The target is a bacterial DUF4387 domain-containing protein, or possibly one domain of it, and the binder is a 125-residue nanobody (VHH).

Target sequence: MSQTLADIAPVIRSKNAGPTLLTIDVMFKDSAAYRRGLAAVTRDTVAKLYGLEPGAVKLAPYPPALALKITIPRLVTAGSPGDRDVYGAQQHAPLLTVPA

Starting nanobody: QVQLVESGGGSVQAGGSLRLSCAASGQTFSLESAGWFRQAPGKEREGVAALRTRDGSTYYADSVKGRFTVSLDNAKNTVYLQMNSLKPEDTALYYCAASNVDYLSVDSDLYFVYWGQGTQVTVSA

Modelled complex:
């Protein structure tokens, strides 16, 4: 396990998809990184990182851009009391260290 | 990580049948789709059939519909390709592939992340 998702994907970013969902885009540097990333990022892995059931995780590859979109429920509804990241821009951080 | 091992390839006369097996090991619980691809000498690799592991739904390339059947044995983590009415043009190296995303097609091999080494099928006239 010498590399992480952050090492093979120059772009990993999150944003809100409405008030209750979060999307995380992962853009890989080349096709080899893309294949490694798809193998590393499973619904089970994401669910464990975010405290979710695997069925709540949606994974959508987009091969033309060598990208993977991850859609999950927000842990805190956007704009509610307790929300420390209203735009959802910092919530990809648990993914950075996933072994790839 | 997942390892795939194909078996069942061989030589057969036209009109014959073969059954390919693809045994999966490792973190197989994450696999959502499986498929078969083939590559004849001098040609690009082409999709043959796909299967969704959750419900057993199948997809077939037009060239094999009605002749090939893909199936899954969950207890053995093994995907099968039953090939009937074989033709010389079915001669190829057959690869098993699998993915941890739901993709019920073989139009693109870029959705498949795990690949076997391939098993040779030769159909003589």
């Amino acid at each position: 396990m010498s590399q992480t998702l952050a090492d093979i994907a120059p772009v990993i970013r999150s944003k809100n998809a409405g008030p209750t969902l979060l999307t995380i885009d992962v853009m890989f540097k080349d096709s080899a990184a893309y294949r490694r990333g798809l193998a590393a990022v499973t619904r089970d892995t994401v669910a464990k990182l975010y405290g979710l059931e695997p069925g709540a995780v949606k994974l959508a590859p987009y091969p033309p851009a060598l990208a993977l979109k991850i859609t999950i429920p927000r842990l805190v509804t956007a704009g509610s009391p307790g929300d420390r990241d209203v735009y959802g821009a910092q919530q990809h951080a648990p993914l950075l260290t996933v072994p790839a | 990580q997942v390892q795939l091992v194909e078996s069942g390839g061989g030589s057969v006369q036209a009109g014959g049948s073969l059954r390919l097996s693809c045994a999966a090991s490792g973190q197989t619980f994450s696999l959502e789709s499986a498929g078969w691809f083939r590559q004849a000498p001098g040609k690009e690799r082409e999709g043959v059939a796909a299967l969704r592991t959750r419900d057993g739904s199948t997809y077939y390339a037009d060239s094999v519909k009605g002749r090939f059947t893909v199936s899954l044995d969950n207890a053995k983590n093994t995907v099968y390709l039953q090939m009937n009415s074989l033709k010389p043009e079915d001669t190829a190296l057959y690869y098993c592939a699998a993915s941890n995303v739901d993709y019920l097609s073989v139009d693109s091999d870029l959705y498949f992340v795990y690949w076997g080494q391939g098993t040779q099928v030769t159909v003589s006239a």

The target's site spans helices (Y34, R35, L38, A39, R43, D44, P63), strand residues (L59, P61) and loops (V41, T42, L66). Numbering runs sequentially along each chain, without an antibody scheme. All structures and outcomes here are computed, and none has been confirmed by experiment. Every edit is in the nanobody, and each variant is built on and compared with the baseline, the best design so far.

Problem: The starting nanobody has no reliable pose, so its CDR3 residues V101 and Y103 have no assignable contacts. What does V101->A + Y103->V do?

Solution: Predicted binding is improved, and this variant becomes the baseline. A101 rests on target L59 and P61, and V103 on target P61. Smaller nonpolar side chains may let the loop approach this hydrophobic strand, though either edit could be responsible.

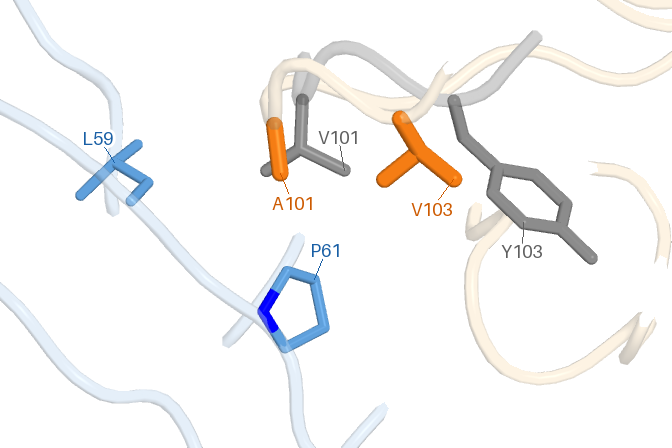
V101->A + Y103->V beside target L59 and P61, with old side chains gray, new ones orange and target residues blue. Dashes in these pictures mark polar contacts in a single prediction; only those that persist from model to model count as bonds in the text.

Problem: F112, in CDR3, makes no consistent contact with the target. What follows from F112->S?

Solution: The edit is predicted to be very damaging, and the pose becomes uncertain. Contacts do not explain this, but the ring may support the loop's own shape.

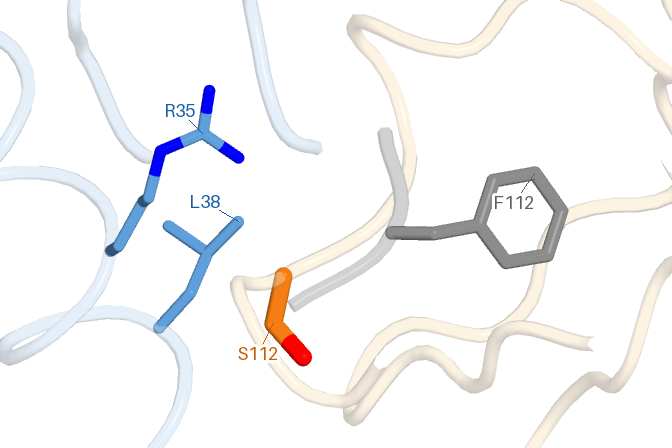
F112->S superimposed on the baseline's pose, near target R35 and L38.

Problem: Y114, in CDR3, lies against target A39. How does Y114->A fare?

Solution: Predicted binding is sharply reduced, with no dependable placement. A methyl group probably cannot cover target A39 or brace the loop as a ring does.

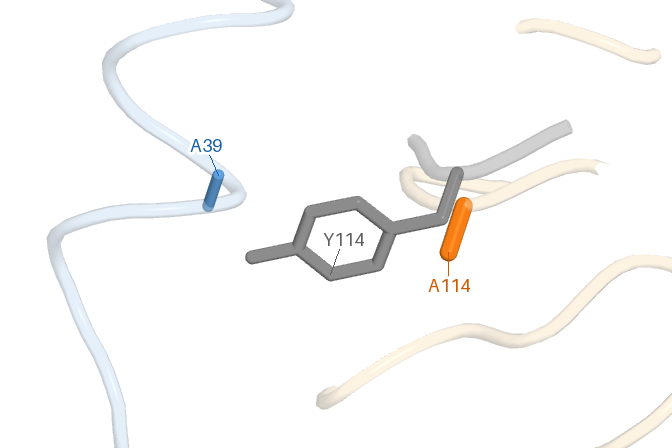
Y114->A beside target A39.

Problem: L110, in CDR3, touches target P63 and forms a backbone hydrogen bond with target Y34, while F112 has no steady partner. What about L110->R + F112->W?

Solution: This variant is expected to be a much weaker binder, and its position is unresolved. Arginine brings charge to a nonpolar contact and tryptophan may crowd the loop, but their effects cannot be separated.

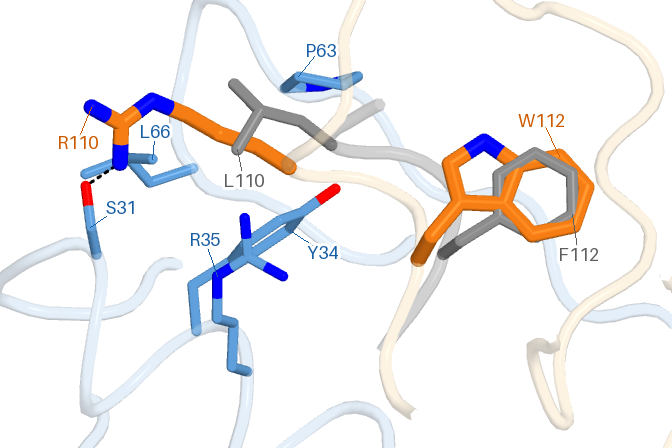
L110->R + F112->W with target Y34, R35 and P63.

Problem: V103 touches target P61, and Y111, also in CDR3, sits against target P61 and P63. What is the effect of V103->L + Y111->F?

Solution: Predicted binding is reduced, and no clear pose emerges. Both edits suit a nonpolar surface in principle, so the cause may be leucine's extra length or the missing hydroxyl.

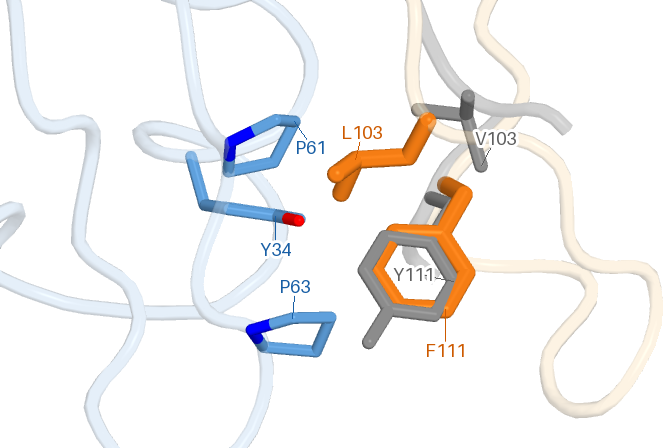
V103->L + Y111->F with target Y34, P61 and P63.

Problem: V113, in CDR3, leans on target L38 and A39. What happens with V113->P?

Solution: Predicted binding is greatly improved, making this the new baseline. P113 keeps those contacts and reaches target R35, while the binder's N100 gains a hydrogen bond to the backbone of target V41. Proline restricts its own backbone, which may hold CDR3 in a shape that fits the helix.

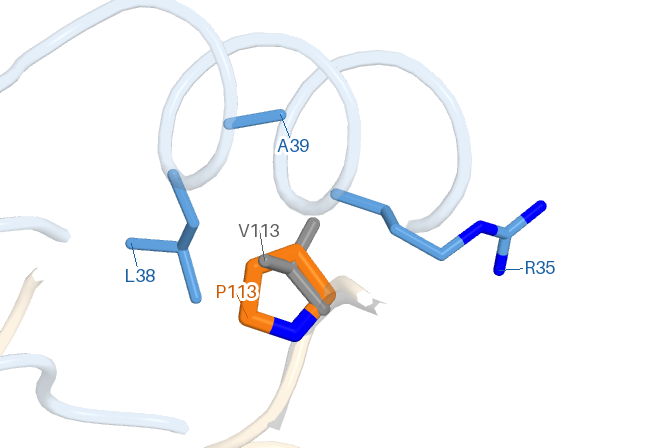
V113->P against target R35, L38 and A39.

Problem: E32, in CDR1, lies along target R43 and forms a salt bridge with it. How does E32->Y compare?

Solution: It is predicted to be highly damaging. Y32 still touches target R43, but the salt bridge is gone. The binder's N100 also loses contact with target T42, while L110 gains packing on target Y34. A neutral ring seems a poor replacement for the charge pairing.

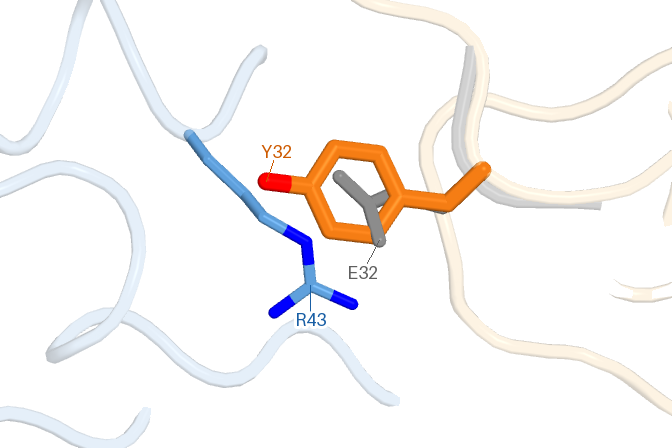
E32->Y beside target R43.

Problem: R54, in CDR2, sits near the like charge of target R43. N100, in CDR3, hydrogen-bonds to the backbone of target L38, A39 and V41 and touches T42. L110 meets target Y34 and P63, and Y114 covers target A39 and bonds to its backbone. What comes of R54->H + N100->F + L110->I + Y114->D?

Solution: A much weaker binder is expected, with no settled pose. Any relief of charge repulsion is apparently outweighed. Phenylalanine cannot make asparagine's side-chain hydrogen bonds, and aspartate replaces a ring with a charge, but no single edit can be blamed.

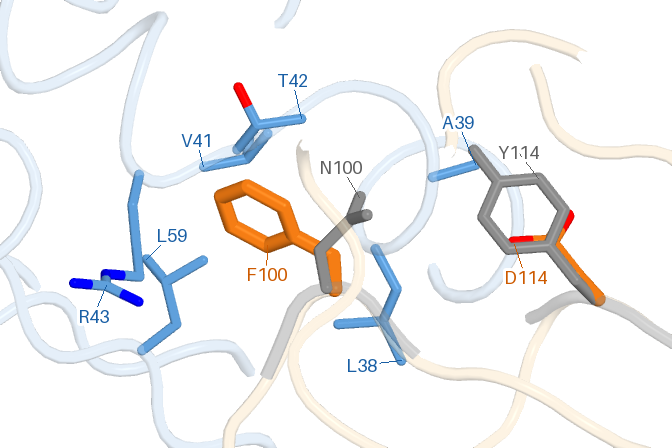
N100->F + Y114->D superimposed on the baseline's pose, with target L38, A39, V41 and T42.

Problem: Y111 contacts target P61 and P63, and Y114 both packs and hydrogen-bonds at target A39. What does Y111->F + Y114->F do?

Solution: Predicted binding is essentially unchanged, and the baseline stays. Both rings keep their packing, although the bond to target A39 disappears, so the hydroxyls seem dispensable. This also points to V103->L as the likelier problem in the earlier pairing with Y111->F, though that was on a different baseline.

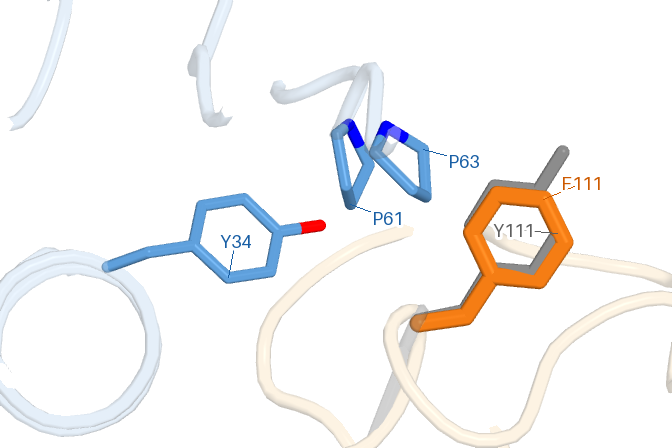
Y111->F with target Y34, P61 and P63.

Problem: N100 bonds to the target's backbone, and Y111 covers target P61 and P63. How does N100->L + Y111->G turn out?

Solution: Predicted binding is greatly reduced, and the nanobody cannot be placed reliably. Leucine resembles asparagine in size but lacks its amide, while glycine removes the ring and loosens the loop. Either change could account for the result.

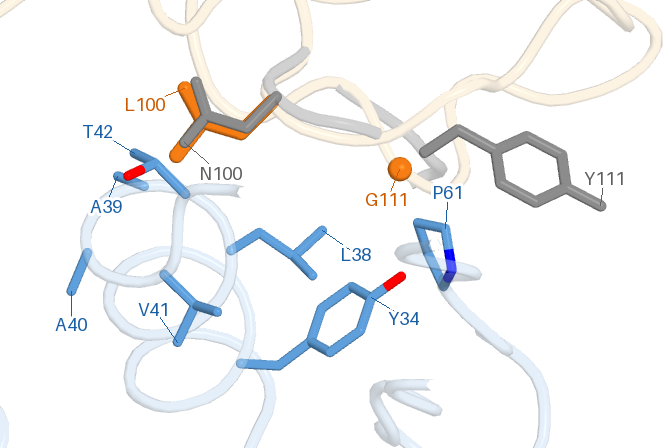
N100->L + Y111->G superimposed on the baseline's pose, with target L38, A39, V41 and P61.

Problem: E32 pairs with target R43, N100 bonds to the target's backbone, and L110 and Y111 share target P63. What about E32->N + N100->Y + L110->T + Y111->R?

Solution: The combination is predicted to be severely damaging and leaves the pose in doubt. It removes a negative charge, swaps a compact amide for a ring and makes nonpolar contacts more polar, so several causes are plausible.

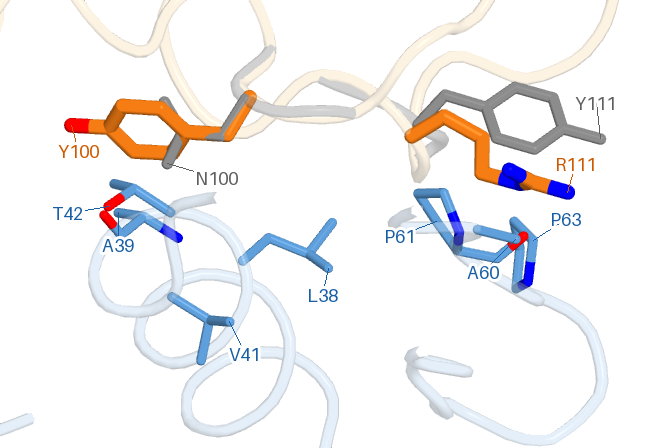
N100->Y + Y111->R superimposed on the baseline's pose, with target L38, V41, P61 and P63.

Problem: A101 nestles against target L59 and P61. What is the effect of A101->M?

Solution: This variant is expected to be a far weaker binder, without a trustworthy pose. Methionine is also nonpolar, so size is the likely cause. That fits the earlier gain when valine gave way to alanine here as part of a pair.

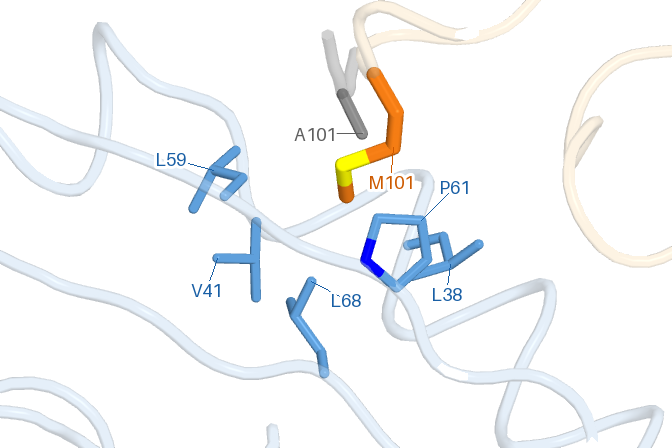
A101->M among target L38, V41, L59 and P61.

Problem: V103 touches target P61, and L110 meets target Y34 and P63. What follows from V103->H + L110->K?

Solution: Predicted binding is strongly reduced, and no definite arrangement remains. Both edits bring polar groups to the target's proline rings, which offer them no side-chain hydrogen bonds. Their separate costs are unknown.

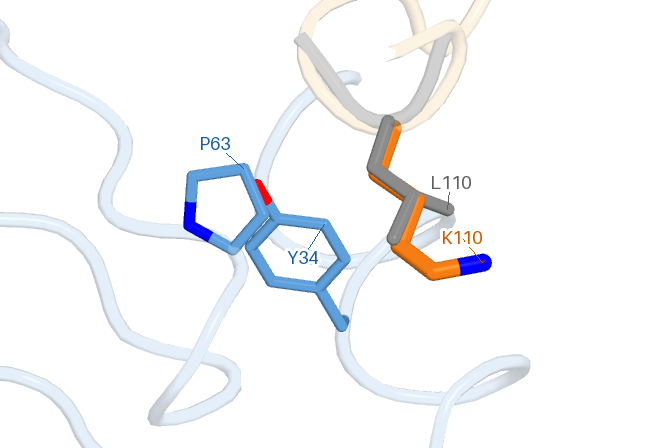
L110->K beside target Y34 and P63.

Problem: E32 forms the salt bridge with target R43, and L110 sits by target Y34 and P63. How does E32->D + L110->W fare?

Solution: The pair is predicted to be very damaging, with the pose again uncertain. Aspartate keeps the charge but may fall short of target R43, and tryptophan may be too bulky for its spot.

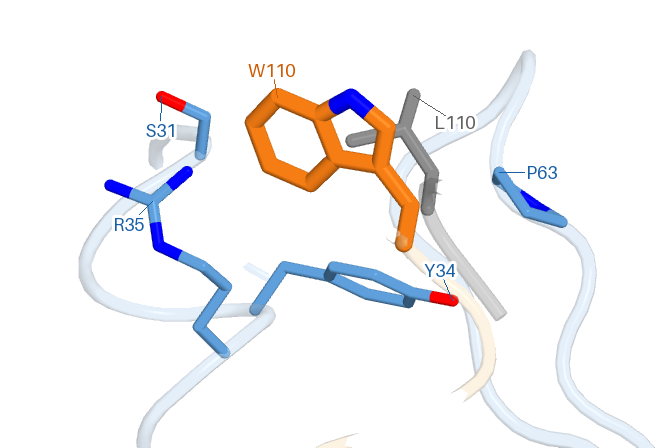
L110->W with target Y34, R35 and P63.

Problem: T53 in CDR2 and S99 in CDR3 have no regular target contacts. L110 meets target Y34 and P63, and Y114 meets target A39. What does T53->V + S99->T + L110->M + Y114->F do?

Solution: It is predicted to be advantageous, and all of these edits enter the baseline. M110 keeps the backbone bond and the contact with target P63, and now packs against target Y34 too. F114 stays on target A39 without the hydrogen bond, while V53 and T99 still have no steady partner. Methionine's flexible nonpolar chain may fit better, but its contribution is not isolated.

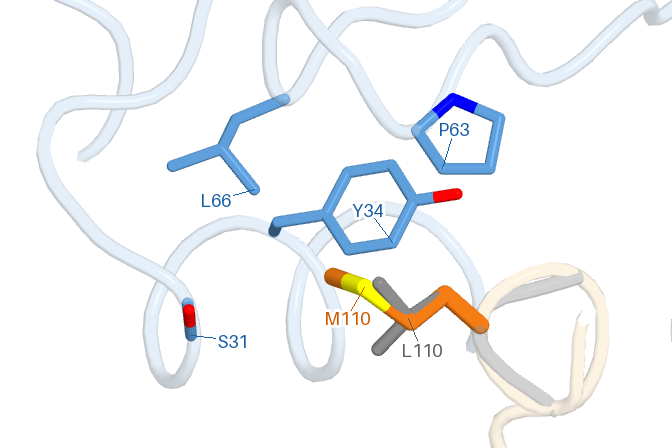
L110->M with target Y34, P63 and L66.

Problem: S30, in CDR1, touches target T42, and D102, in CDR3, only grazes target L59. What happens with S30->T + D102->S?

Solution: Predicted binding is greatly reduced. T30 still meets target T42, but S102 has no lasting contact and the binder's V103 slips off target P61. These modest changes only partly explain the drop, and one possibility is that D102 helps shape the loop.

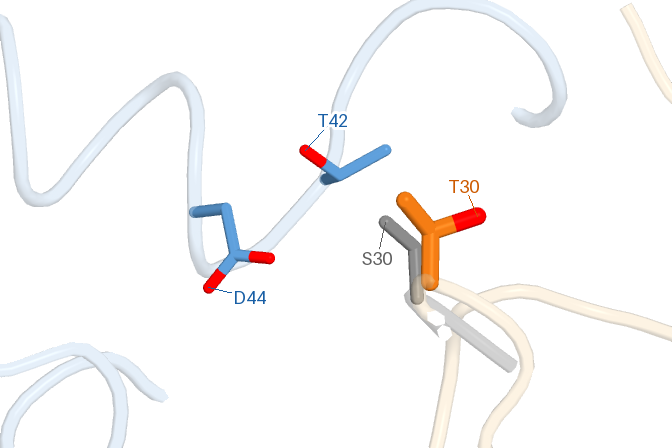
S30->T beside target T42 and D44.

Problem: P113 rests on target L38 and A39. How does P113->Y compare?

Solution: A far weaker binder is expected, and its placement is unclear. Tyrosine gives up proline's backbone constraint and is probably too large so close to the helix.

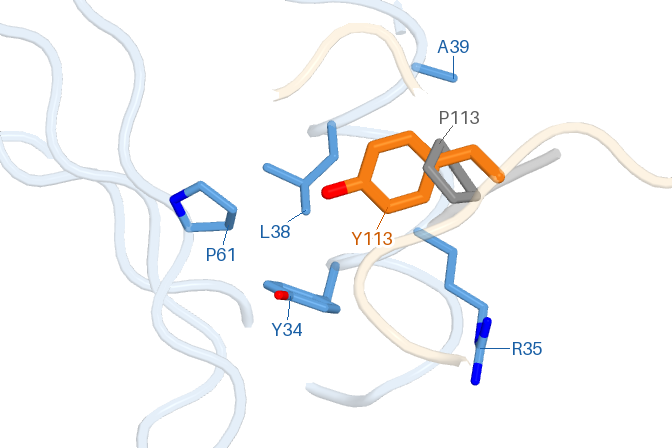
P113->Y with target R35, L38 and A39.

Problem: R54 lies near target R43, N100 bonds to the target's backbone, P113 touches target L38 and A39, and F114 covers target A39. What comes of R54->K + N100->Q + P113->E + F114->Y?

Solution: The set is predicted to be highly damaging and yields no convincing pose. Lysine keeps the charge, and tyrosine has been accommodated at 114 before. Suspicion therefore falls on glutamine's longer reach and on glutamate replacing proline at a nonpolar contact.

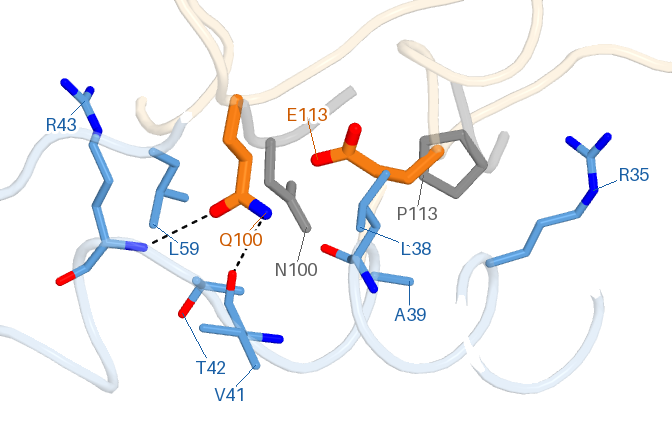
N100->Q + P113->E superimposed on the baseline's pose, with target L38, A39, V41 and T42.

Problem: E32 pairs with target R43, while S105, in CDR3, has no consistent partner. What is the effect of E32->Y + S105->T?

Solution: Predicted binding is reduced, so the baseline stands. Neither new residue holds a target contact. The binder's N100 loses its bonds to target A39 and V41 but gains a backbone bond with target R43. Binder S30 leaves target T42, and binder D109 forms a salt bridge with target R35. These gains apparently fail to offset the losses, consistent with the result for E32->Y alone.

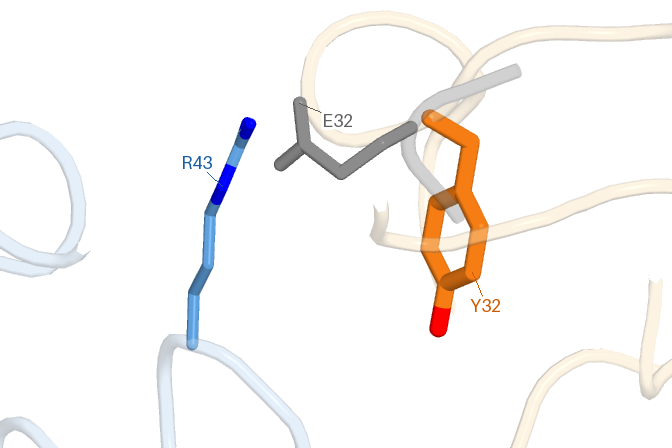
E32->Y shown with target R43.

The best design carries T53->V + S99->T + V101->A + Y103->V + L110->M + V113->P + Y114->F. It is expected to be a much stronger binder than the start, though its modelled interface is only moderately confident.

Its sequence: QVQLVESGGGSVQAGGSLRLSCAASGQTFSLESAGWFRQAPGKEREGVAALRVRDGSTYYADSVKGRFTVSLDNAKNTVYLQMNSLKPEDTALYYCAATNADVLSVDSDMYFPFWGQGTQVTVSA

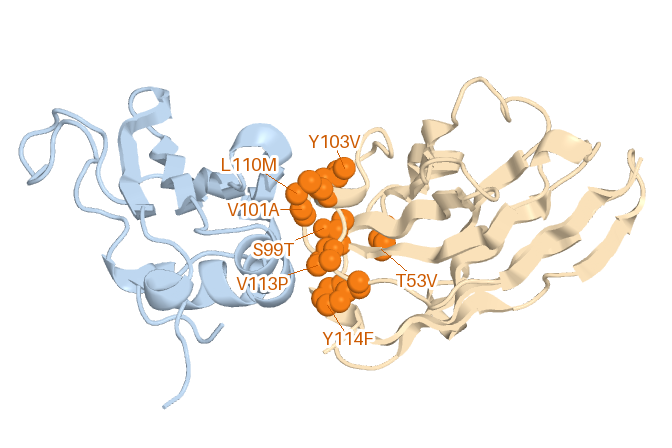
The whole final complex, with the target pale blue, the binder pale orange and side chains that differ from the start as orange spheres.

Against this target, the predictions favor a closely fitted, mostly nonpolar CDR3. They point to small side chains at binder positions 101 and 103 against target L59 and P61, and a flexible hydrophobic chain at 110 against target Y34 and P63. Proline at 113, on target L38 and A39, gives the clearest single gain. Aromatic rings suit 111, over the target's prolines, and 114, over target A39, with hydroxyls apparently optional.

The favored polar anchors are the binder's N100, bonded to the backbone of target L38, A39 and V41, and its E32, paired with target R43. N100 is replaced only alongside other edits, so its importance is inferred. Binder S30, on target T42, is best left alone, as are F112 and D102 despite their scant contact. Binder R54 remains near the like charge of target R43, with no isolated test of changing it.

The predictions argue against bulk at binder positions 101, 103 and 113, charge or a large ring at 110, stripping the rings from 111, 112 or 114, and giving up the glutamate at 32.